# Designing a minibinder against a DinB family protein

The target was a DinB family protein from Cytophagales.

Target sequence: MQALQNIYKTRENFIRLLNSLDEEAINRIPYGFNNNIIWNFGHIIVTQQLICYKLSSLPMYVDAQMVDSYRKGTKPQGIVSVEEIETFKQMALNTMDQMEEDLKQRRFQQFQPYTAETFGIRLNNFEEAVGFNAVHEAMHLGYALALNKAVLRELQPSS

Starting binder sequence: MARRYSDMTPEERERLIERFEERLEANGGDAAAAFAEFPLDHADEGLDQDAYLMIFWELFQRRR

The predicted pose of the binder on its target:
Amino acid sequence: MQALQNIYKTRENFIRLLNSLDEEAINRIPYGFNNNIIWNFGHIIVTQQLICYKLSSLPMYVDAQMVDSYRKGTKPQGIVSVEEIETFKQMALNTMDQMEEDLKQRRFQQFQPYTAETFGIRLNNFEEAVGFNAVHEAMHLGYALALNKAVLRELQPSS
Amino acid sequence: MARRYSDMTPEERERLIERFEERLEANGGDAAAAFAEFPLDHADEGLDQDAYLMIFWELFQRRR
């Protein structure tokens, strides 16, 4: 499934971005923005689980606290530590490995049709959900790259 | 205080789409590069994140 490979690649690139930055940069909300790089990373993990697992009536691999912190409509609530960032990197890879295995085991047997209200798109089946999710994660990586440019400009000592 | 996409008139939405298309052309059709620059270019306008995601999504749908 090409969409699955696209999600893996996006997450690898997002992790590469995170690895290039320190805790301060990852947590910073720069002028003109309403969230930070780490929120966007947590958000793609949570959204993939909601769209692919919850809508398939399967248990998610993220807990309710993670969902409540990073789902659509939330914003950063405080500093995410280096240790927690490393946990998120592992979670991002582990959740995709789990999805690949669940696909091999044919665990995606039913799907609750869902309208993504913000985007005005109806997701009628699992394949449509995975395809939308791949684009959604890429959009959030792109937004994180914009955050990165803004953050690095603000952290330069000679403004 | 951030403006959402739903708070914008159709004319405002189309104007943002046109500006994103200009950024895309300036980047030689590289959508990832254009999208990484676009929120920074409009940082003073008080737009919510969803406005930028919706502009990207709409342009993506038009070019399919």
């Amino acid at each position: 499934m090409q969409a699955l490979q696209n999600i893996y690649k996006t997450r690898e690139n997002f992790i590469r971005l995170l690895n290039s930055l320190d805790e301060e940069a990852i947590n910073r909300i720069p002028y003109g923005f309403n969230n930070n790089i780490i929120w966007n990373f947590g958000h793609i993990i949570v959204t993939q689980q909601l769209i692919c697992y919850k809508l398939s009536s399967l248990p998610m691999y993220v807990d309710a606290q993670m969902v409540d912190s990073y789902r659509k409509g939330t914003k950063p609530q405080g500093i995410v530590s280096v240790e927690e960032i490393e946990t998120f990197k592992q979670m991002a890879l582990n959740t995709m490995d789990q999805m690949e295995e669940d696909l091999k085991q044919r665990r995606f047997q039913q799907f609750q049709p869902y309208t993504a209200e913000t985007f005005g798109i109806r997701l009628n089946n699992f394949e449509e959900a995975v395809g939308f999710n791949a684009v959604h994660e890429a959009m959030h990586l792109g937004y994180a790259l914009a955050l990165n440019k803004a953050v690095l400009r603000e952290l330069q000592p000679s403004s | 205080m951030a403006r959402r996409y739903s708070d914008m008139t159709p004319e405002e939405r189309e104007r943002l789409i046109e500006r994103f298309e200009e950024r895309l052309e300036a980047n030689g059709g590289d959508a990832a590069a254009a999208f990484a620059e676009f929120p920074l270019d409009h940082a003073d306008e008080g737009l919510d994140q969803d406005a930028y995601l919706m502009i990207f999504w709409e342009l993506f749908q038009r070019r399919r």

All structures and shifts in binding described here came from computation, not experiment.

## E37S and D48E

With E37S and D48E, the binder was predicted to bind more loosely than the starting design. In its second helix, Glu37 had formed a salt bridge with target Lys149, which serine cannot do, while Asp48, in a loop, had only grazed target Asn34. The variant gave no reliable modelled complex, leaving the cause uncertain.

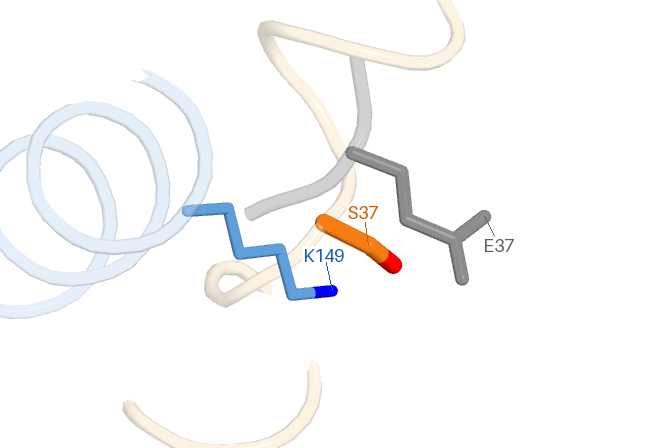
E37S beside target Lys149, with the old side chain gray, the new one orange and target residues blue, as in all close-ups. The close-ups each come from a single predicted structure, whose polar contacts are dashed; only those that persist from model to model count as bonds in the text.

## A43H

A43H yielded a binder expected to grip the target less firmly. Ala43, in helix 2, had lain at the edge of target Tyr31 and Gly32. This variant could not be placed with confidence either, and the starting sequence remained the working design.

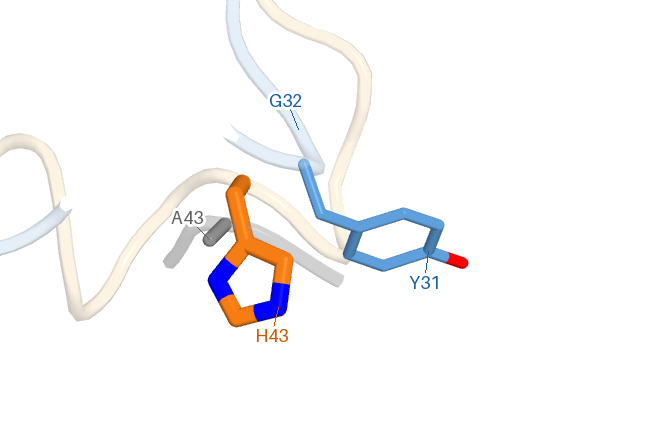
A43H near target Tyr31 and Gly32.

## E37D and F60H

Together, E37D and F60H made the binder far superior in predicted binding, and both were kept. The shorter Asp37 retained the salt bridge to target Lys149 and also packed against it. In helix 3, His60 rested on target Val135, as phenylalanine had. Elsewhere, binder Asp50 gained a salt bridge to target Lys72, while a few contacts were lost. The improvement could not be assigned to either change alone.

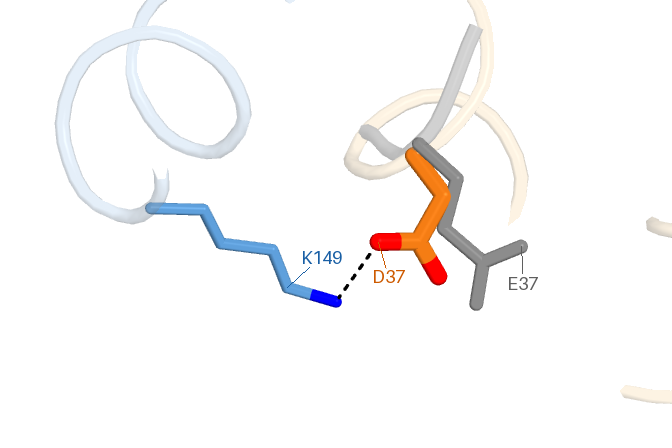
E37D beside target Lys149.

## L40T and H60D

L40T and H60D rendered the binder much less potent in the model and were discarded. Leu40, in helix 2, had packed against target Phe33, Lys149 and Ala150, whereas threonine only brushed Phe33. Asp60 scarcely reached target Val135. Both small, polar replacements gave up packing, which probably accounted for the decline.

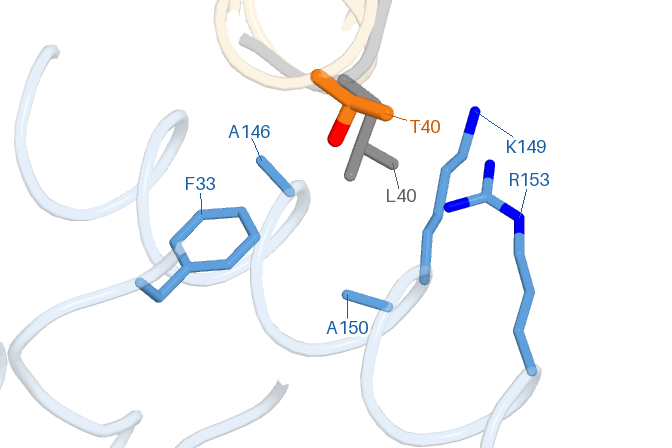
L40T among target Phe33, Ala146, Lys149, Ala150 and Arg153.

## F35W

Once F35W was introduced, the binder became far weaker by prediction, so Phe35 stayed. This helix 2 residue had lain against target Gly142 and Tyr143. Tryptophan added a hydrogen bond to the backbone of target Met139 but left Tyr143, and contacts around it rearranged. Glycine lets a ring approach the target helix closely, and the larger indole may have disturbed that fit.

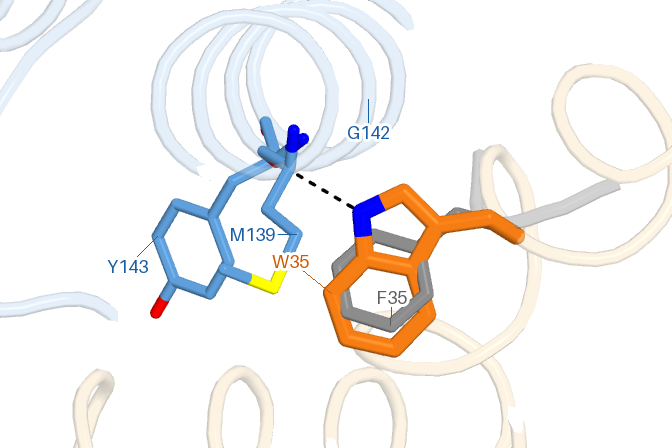
F35W beside target Met139, Gly142 and Tyr143.

## P39I

With P39I, the binder was predicted to bind much more tightly, and this variant became the working design. Pro39 had packed on target Tyr143 and Ala146; isoleucine kept both and added Phe33. Binder Ala36 and Leu40 also came against target Ala146. A branched hydrophobic side chain plausibly filled this patch better, and removing proline may have steadied helix 2 by restoring a backbone hydrogen bond donor.

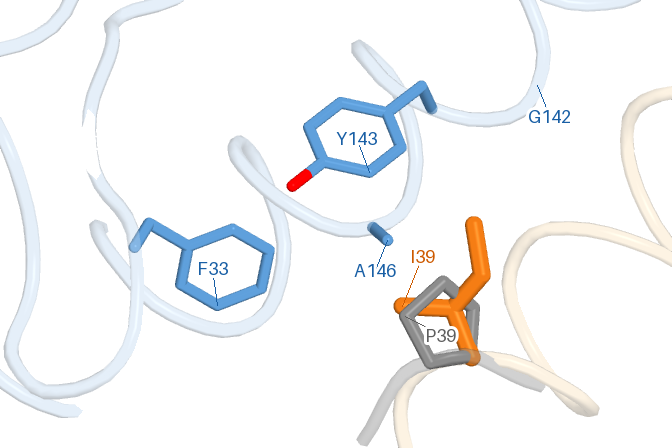
P39I among target Phe33, Gly142, Tyr143 and Ala146.

## F35Y and L40M

F35Y and L40M yielded a much looser computed grip and were dropped. Tyr35 added target Ala138 to its contacts with Met139 and Gly142, and Met40 matched leucine's contacts with target Ala146 and Lys149. Binder Ala36 and Ile39, however, lost target Ala146 and Phe33, respectively. Enlarging the ring at position 35 may again have unsettled the helix, although methionine could have contributed.

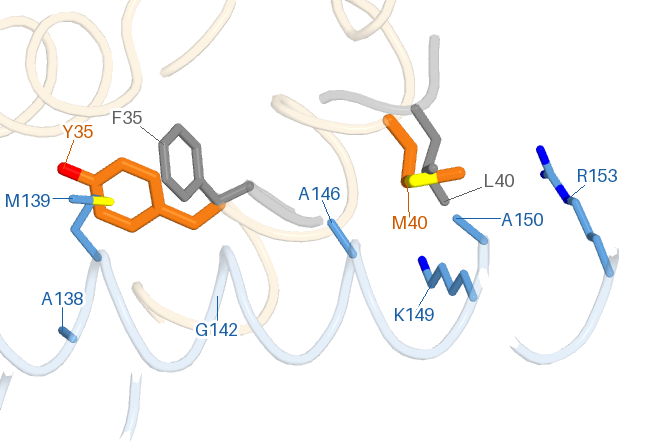
L40M and F35Y with target Ala138, Met139, Gly142, Ala146 and Lys149.

## F56L and W57L

F56L and W57L left the binder far inferior in predicted binding, and neither was kept. In helix 3, Trp57 had spanned a hydrophobic pocket of target Phe119, Ile121, Phe132, Val135 and Met139; leucine reached only Ile121 and Val135. Leu56 held target Met139 but lost Val135. The smaller side chains probably left this surface underfilled.

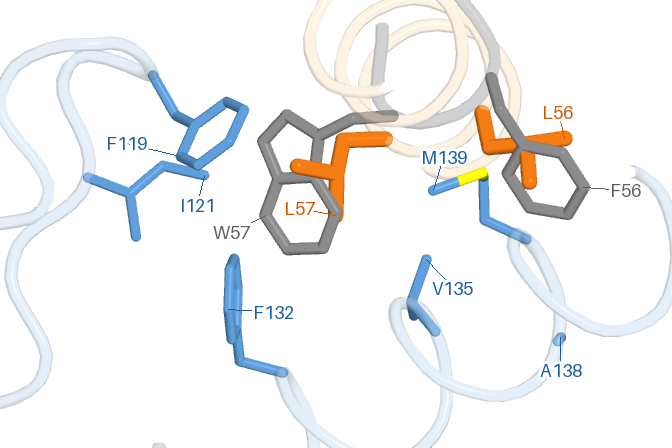
W57L and F56L with target Phe119, Ile121, Phe132, Val135 and Met139.

## L40F and L53Y

L40F and L53Y rendered the binder less potent by prediction and were set aside. Phe40 exchanged target Ala146 for Ala150 and Arg153. In helix 3, Tyr53 kept leucine's contacts with target Phe119, Met139 and His140, added Tyr143 and hydrogen-bonded to His140. These richer contacts did not explain the loss.

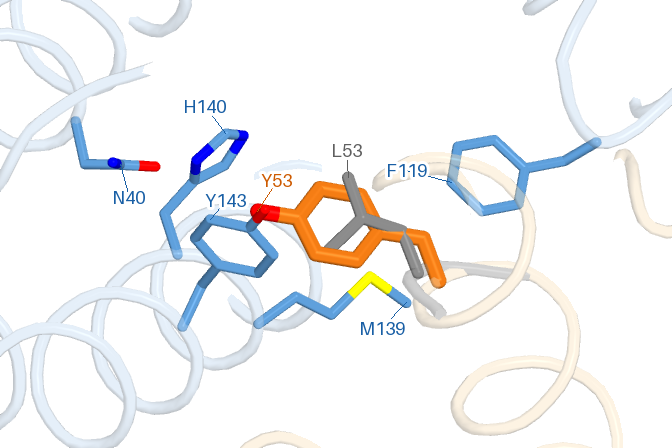
L53Y among target Asn40, Phe119, Met139, His140 and Tyr143.

## L53F

After L53F, the binder was predicted to be neither tighter nor weaker, and Leu53 was retained. Phenylalanine packed against the same four target residues as tyrosine had. A ring was thus tolerated here, suggesting that the preceding loss came from the tyrosine hydroxyl or from L40F.

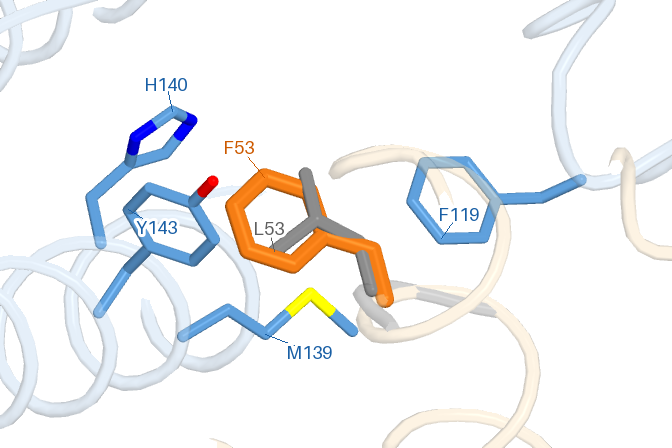
L53F among target Phe119, Met139, His140 and Tyr143.

## A32E and Y52W

With A32E and Y52W, the binder was expected to bind more tightly, and both entered the working design. Ala32, in helix 2, had touched only target Leu141, while the longer glutamate also lay along Ala138 and Gly142. In helix 3, Trp52 packed on target Tyr143, which tyrosine had by then only skimmed. Either gain may have outweighed the contacts lost by binder Phe35 and Ile39.

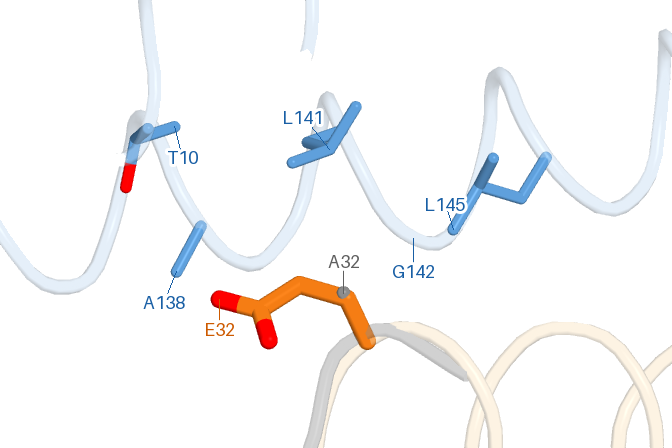
A32E near target Thr10, Ala138, Leu141, Gly142 and Leu145.

## I39L and M54E

I39L and M54E yielded a far weaker modelled grip and were rejected. Leu39 kept target Tyr143 and Ala146 and regained Phe33. In helix 3, Met54 had packed on target Phe119, but glutamate made little contact with it. Placing a charge beside that aromatic ring was the likelier cause, though it was not tested alone.

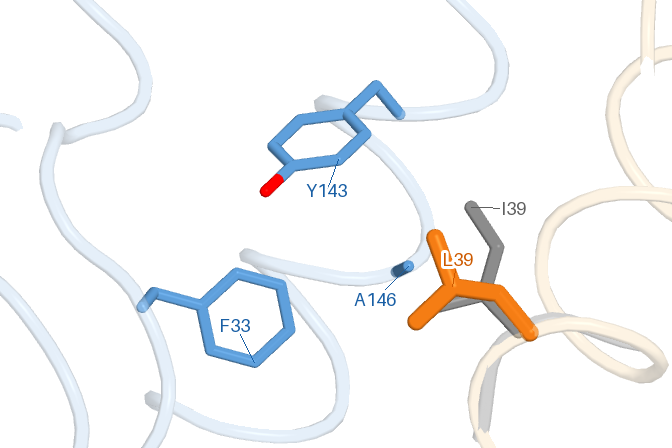
I39L among target Phe33, Tyr143 and Ala146.

## D37E and H60Y

D37E and H60Y left the binder on par with the working design in predicted binding, so neither was adopted. Glu37 lost the salt bridge to target Lys149, and Tyr60 packed on target Val135 as histidine had. Either the bridge mattered little at this stage, or tyrosine compensated for it.

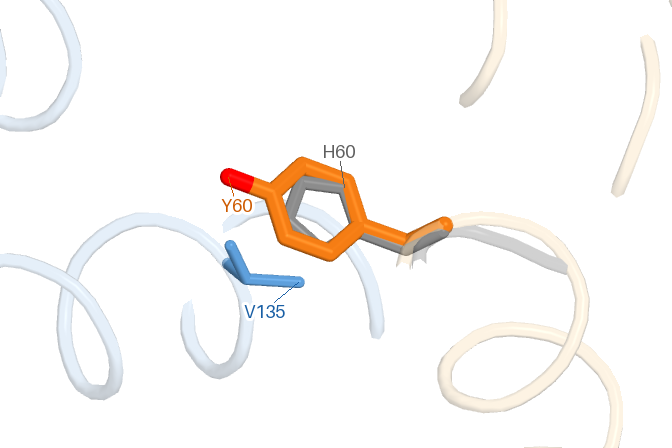
H60Y beside target Val135.

## E32I

E32I rendered the binder neither more nor less potent in the model, and Glu32 stayed. Isoleucine retained target Ala138 and Leu141 but lost Gly142. This suggested that the position did not require a negative charge.

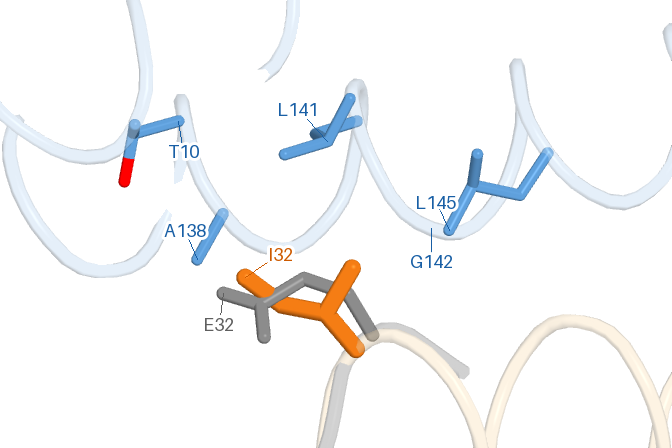
E32I near target Thr10, Ala138, Leu141, Gly142 and Leu145.

## A36V

Once A36V was introduced, predicted binding became far weaker, so alanine was kept. Ala36 had sat against target Leu145 and Ala146. Valine added Lys149, but binder Glu32 shifted off target Ala138, Leu141 and Gly142 onto Leu145. The two extra methyl groups probably wedged helix 2 out of its close fit.

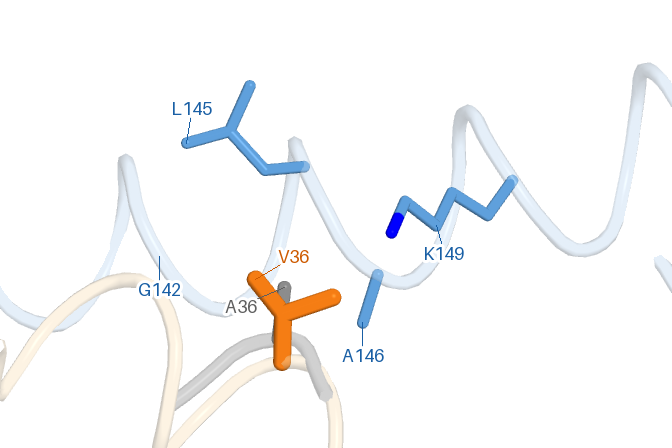
A36V among target Gly142, Leu145, Ala146 and Lys149.

## D50Y and F56Y

With D50Y and F56Y, the binder was predicted to bind about as before, and the working design stood. In helix 3, Tyr50 replaced the salt bridge to target Lys72 with packing against that residue and kept Thr118. Tyr56 preserved contact with target Val135 and Met139, so its hydroxyl seemed to be accommodated.

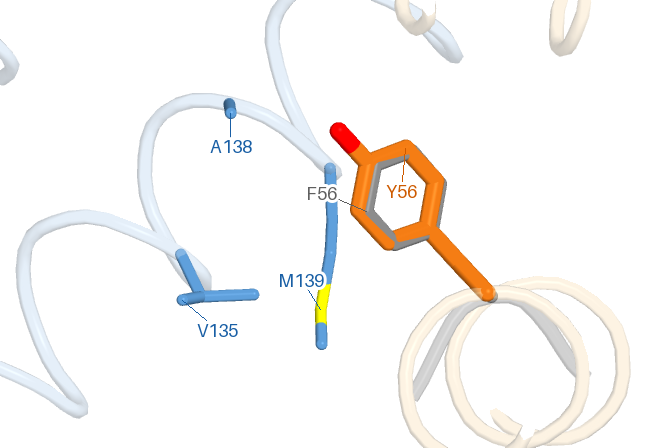
F56Y beside target Val135, Ala138 and Met139.

## L40V and D50S

L40V and D50S yielded a binder expected to grip about as firmly, and they were not carried forward. Val40 still packed on target Ala146 and Lys149. Ser50 gave up the salt bridge to target Lys72 and only grazed Thr118, again suggesting that this charge pair was dispensable.

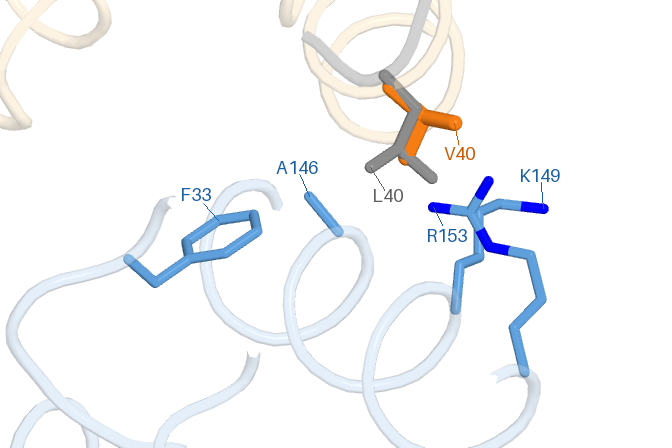
L40V near target Phe33, Ala146, Lys149 and Arg153.

## F35W and F56L

F35W and F56L made the binder far inferior in computed binding and were discarded. Trp35 still lay on target Gly142, but binder Glu32 and Leu40 lost contacts on either side of it. Leu56 again failed to reach target Val135. Since F35W had been very costly alone, it might have explained the whole decline.

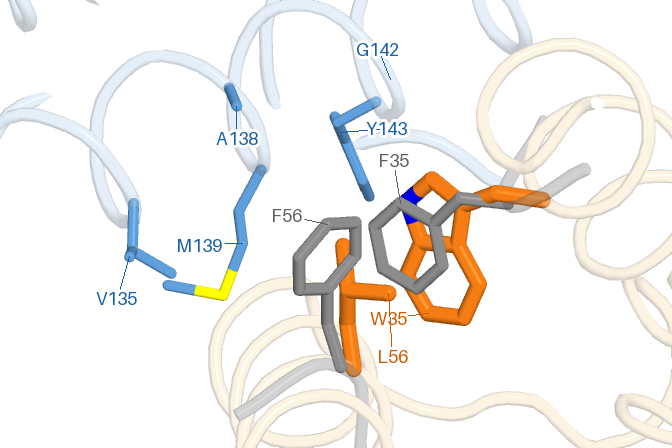
F35W and F56L with target Val135, Ala138, Met139, Gly142 and Tyr143.

## What the predictions favored

The best design carried A32E, E37D, P39I, Y52W and F60H. It had a confidently modelled interface and was predicted to bind far better than the starting design.

Final binder sequence: MARRYSDMTPEERERLIERFEERLEANGGDAEAAFADFILDHADEGLDQDAWLMIFWELHQRRR

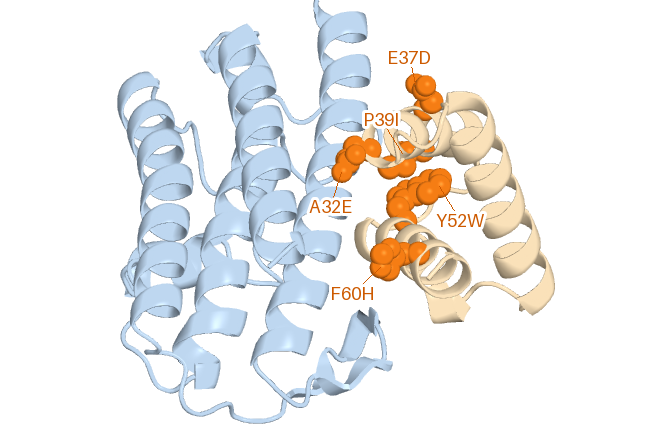
The final complex, with the target pale blue, the binder pale orange and side chains that differ from the start as orange spheres.

Along binder helix 2, the predictions favored a close fit: phenylalanine at 35 over target Gly142, alanine at 36 against Leu145 and Ala146, and isoleucine rather than proline at 39 against Tyr143 and Ala146. Leucine or valine served at binder position 40, and glutamate or isoleucine at 32.

Along helix 3, they favored broad hydrophobic coverage. Binder Trp57 filled the pocket around target Phe119 and Phe132, supported by leucine or phenylalanine at 53, methionine at 54, and rings at 56 and 60 against target Val135. Binder Trp52 covered target Tyr143, and Gln49, never varied, hydrogen-bonded to target Asn35 and Asn40. The salt bridges to target Lys72 and Lys149 appeared less important.

The clearest thing to avoid was extra bulk at binder positions 35 and 36, even when it added contacts. Paired changes also argued, less directly, against shrinking the aromatic residues at 56 and 57 or placing acidic side chains at 54 and 60.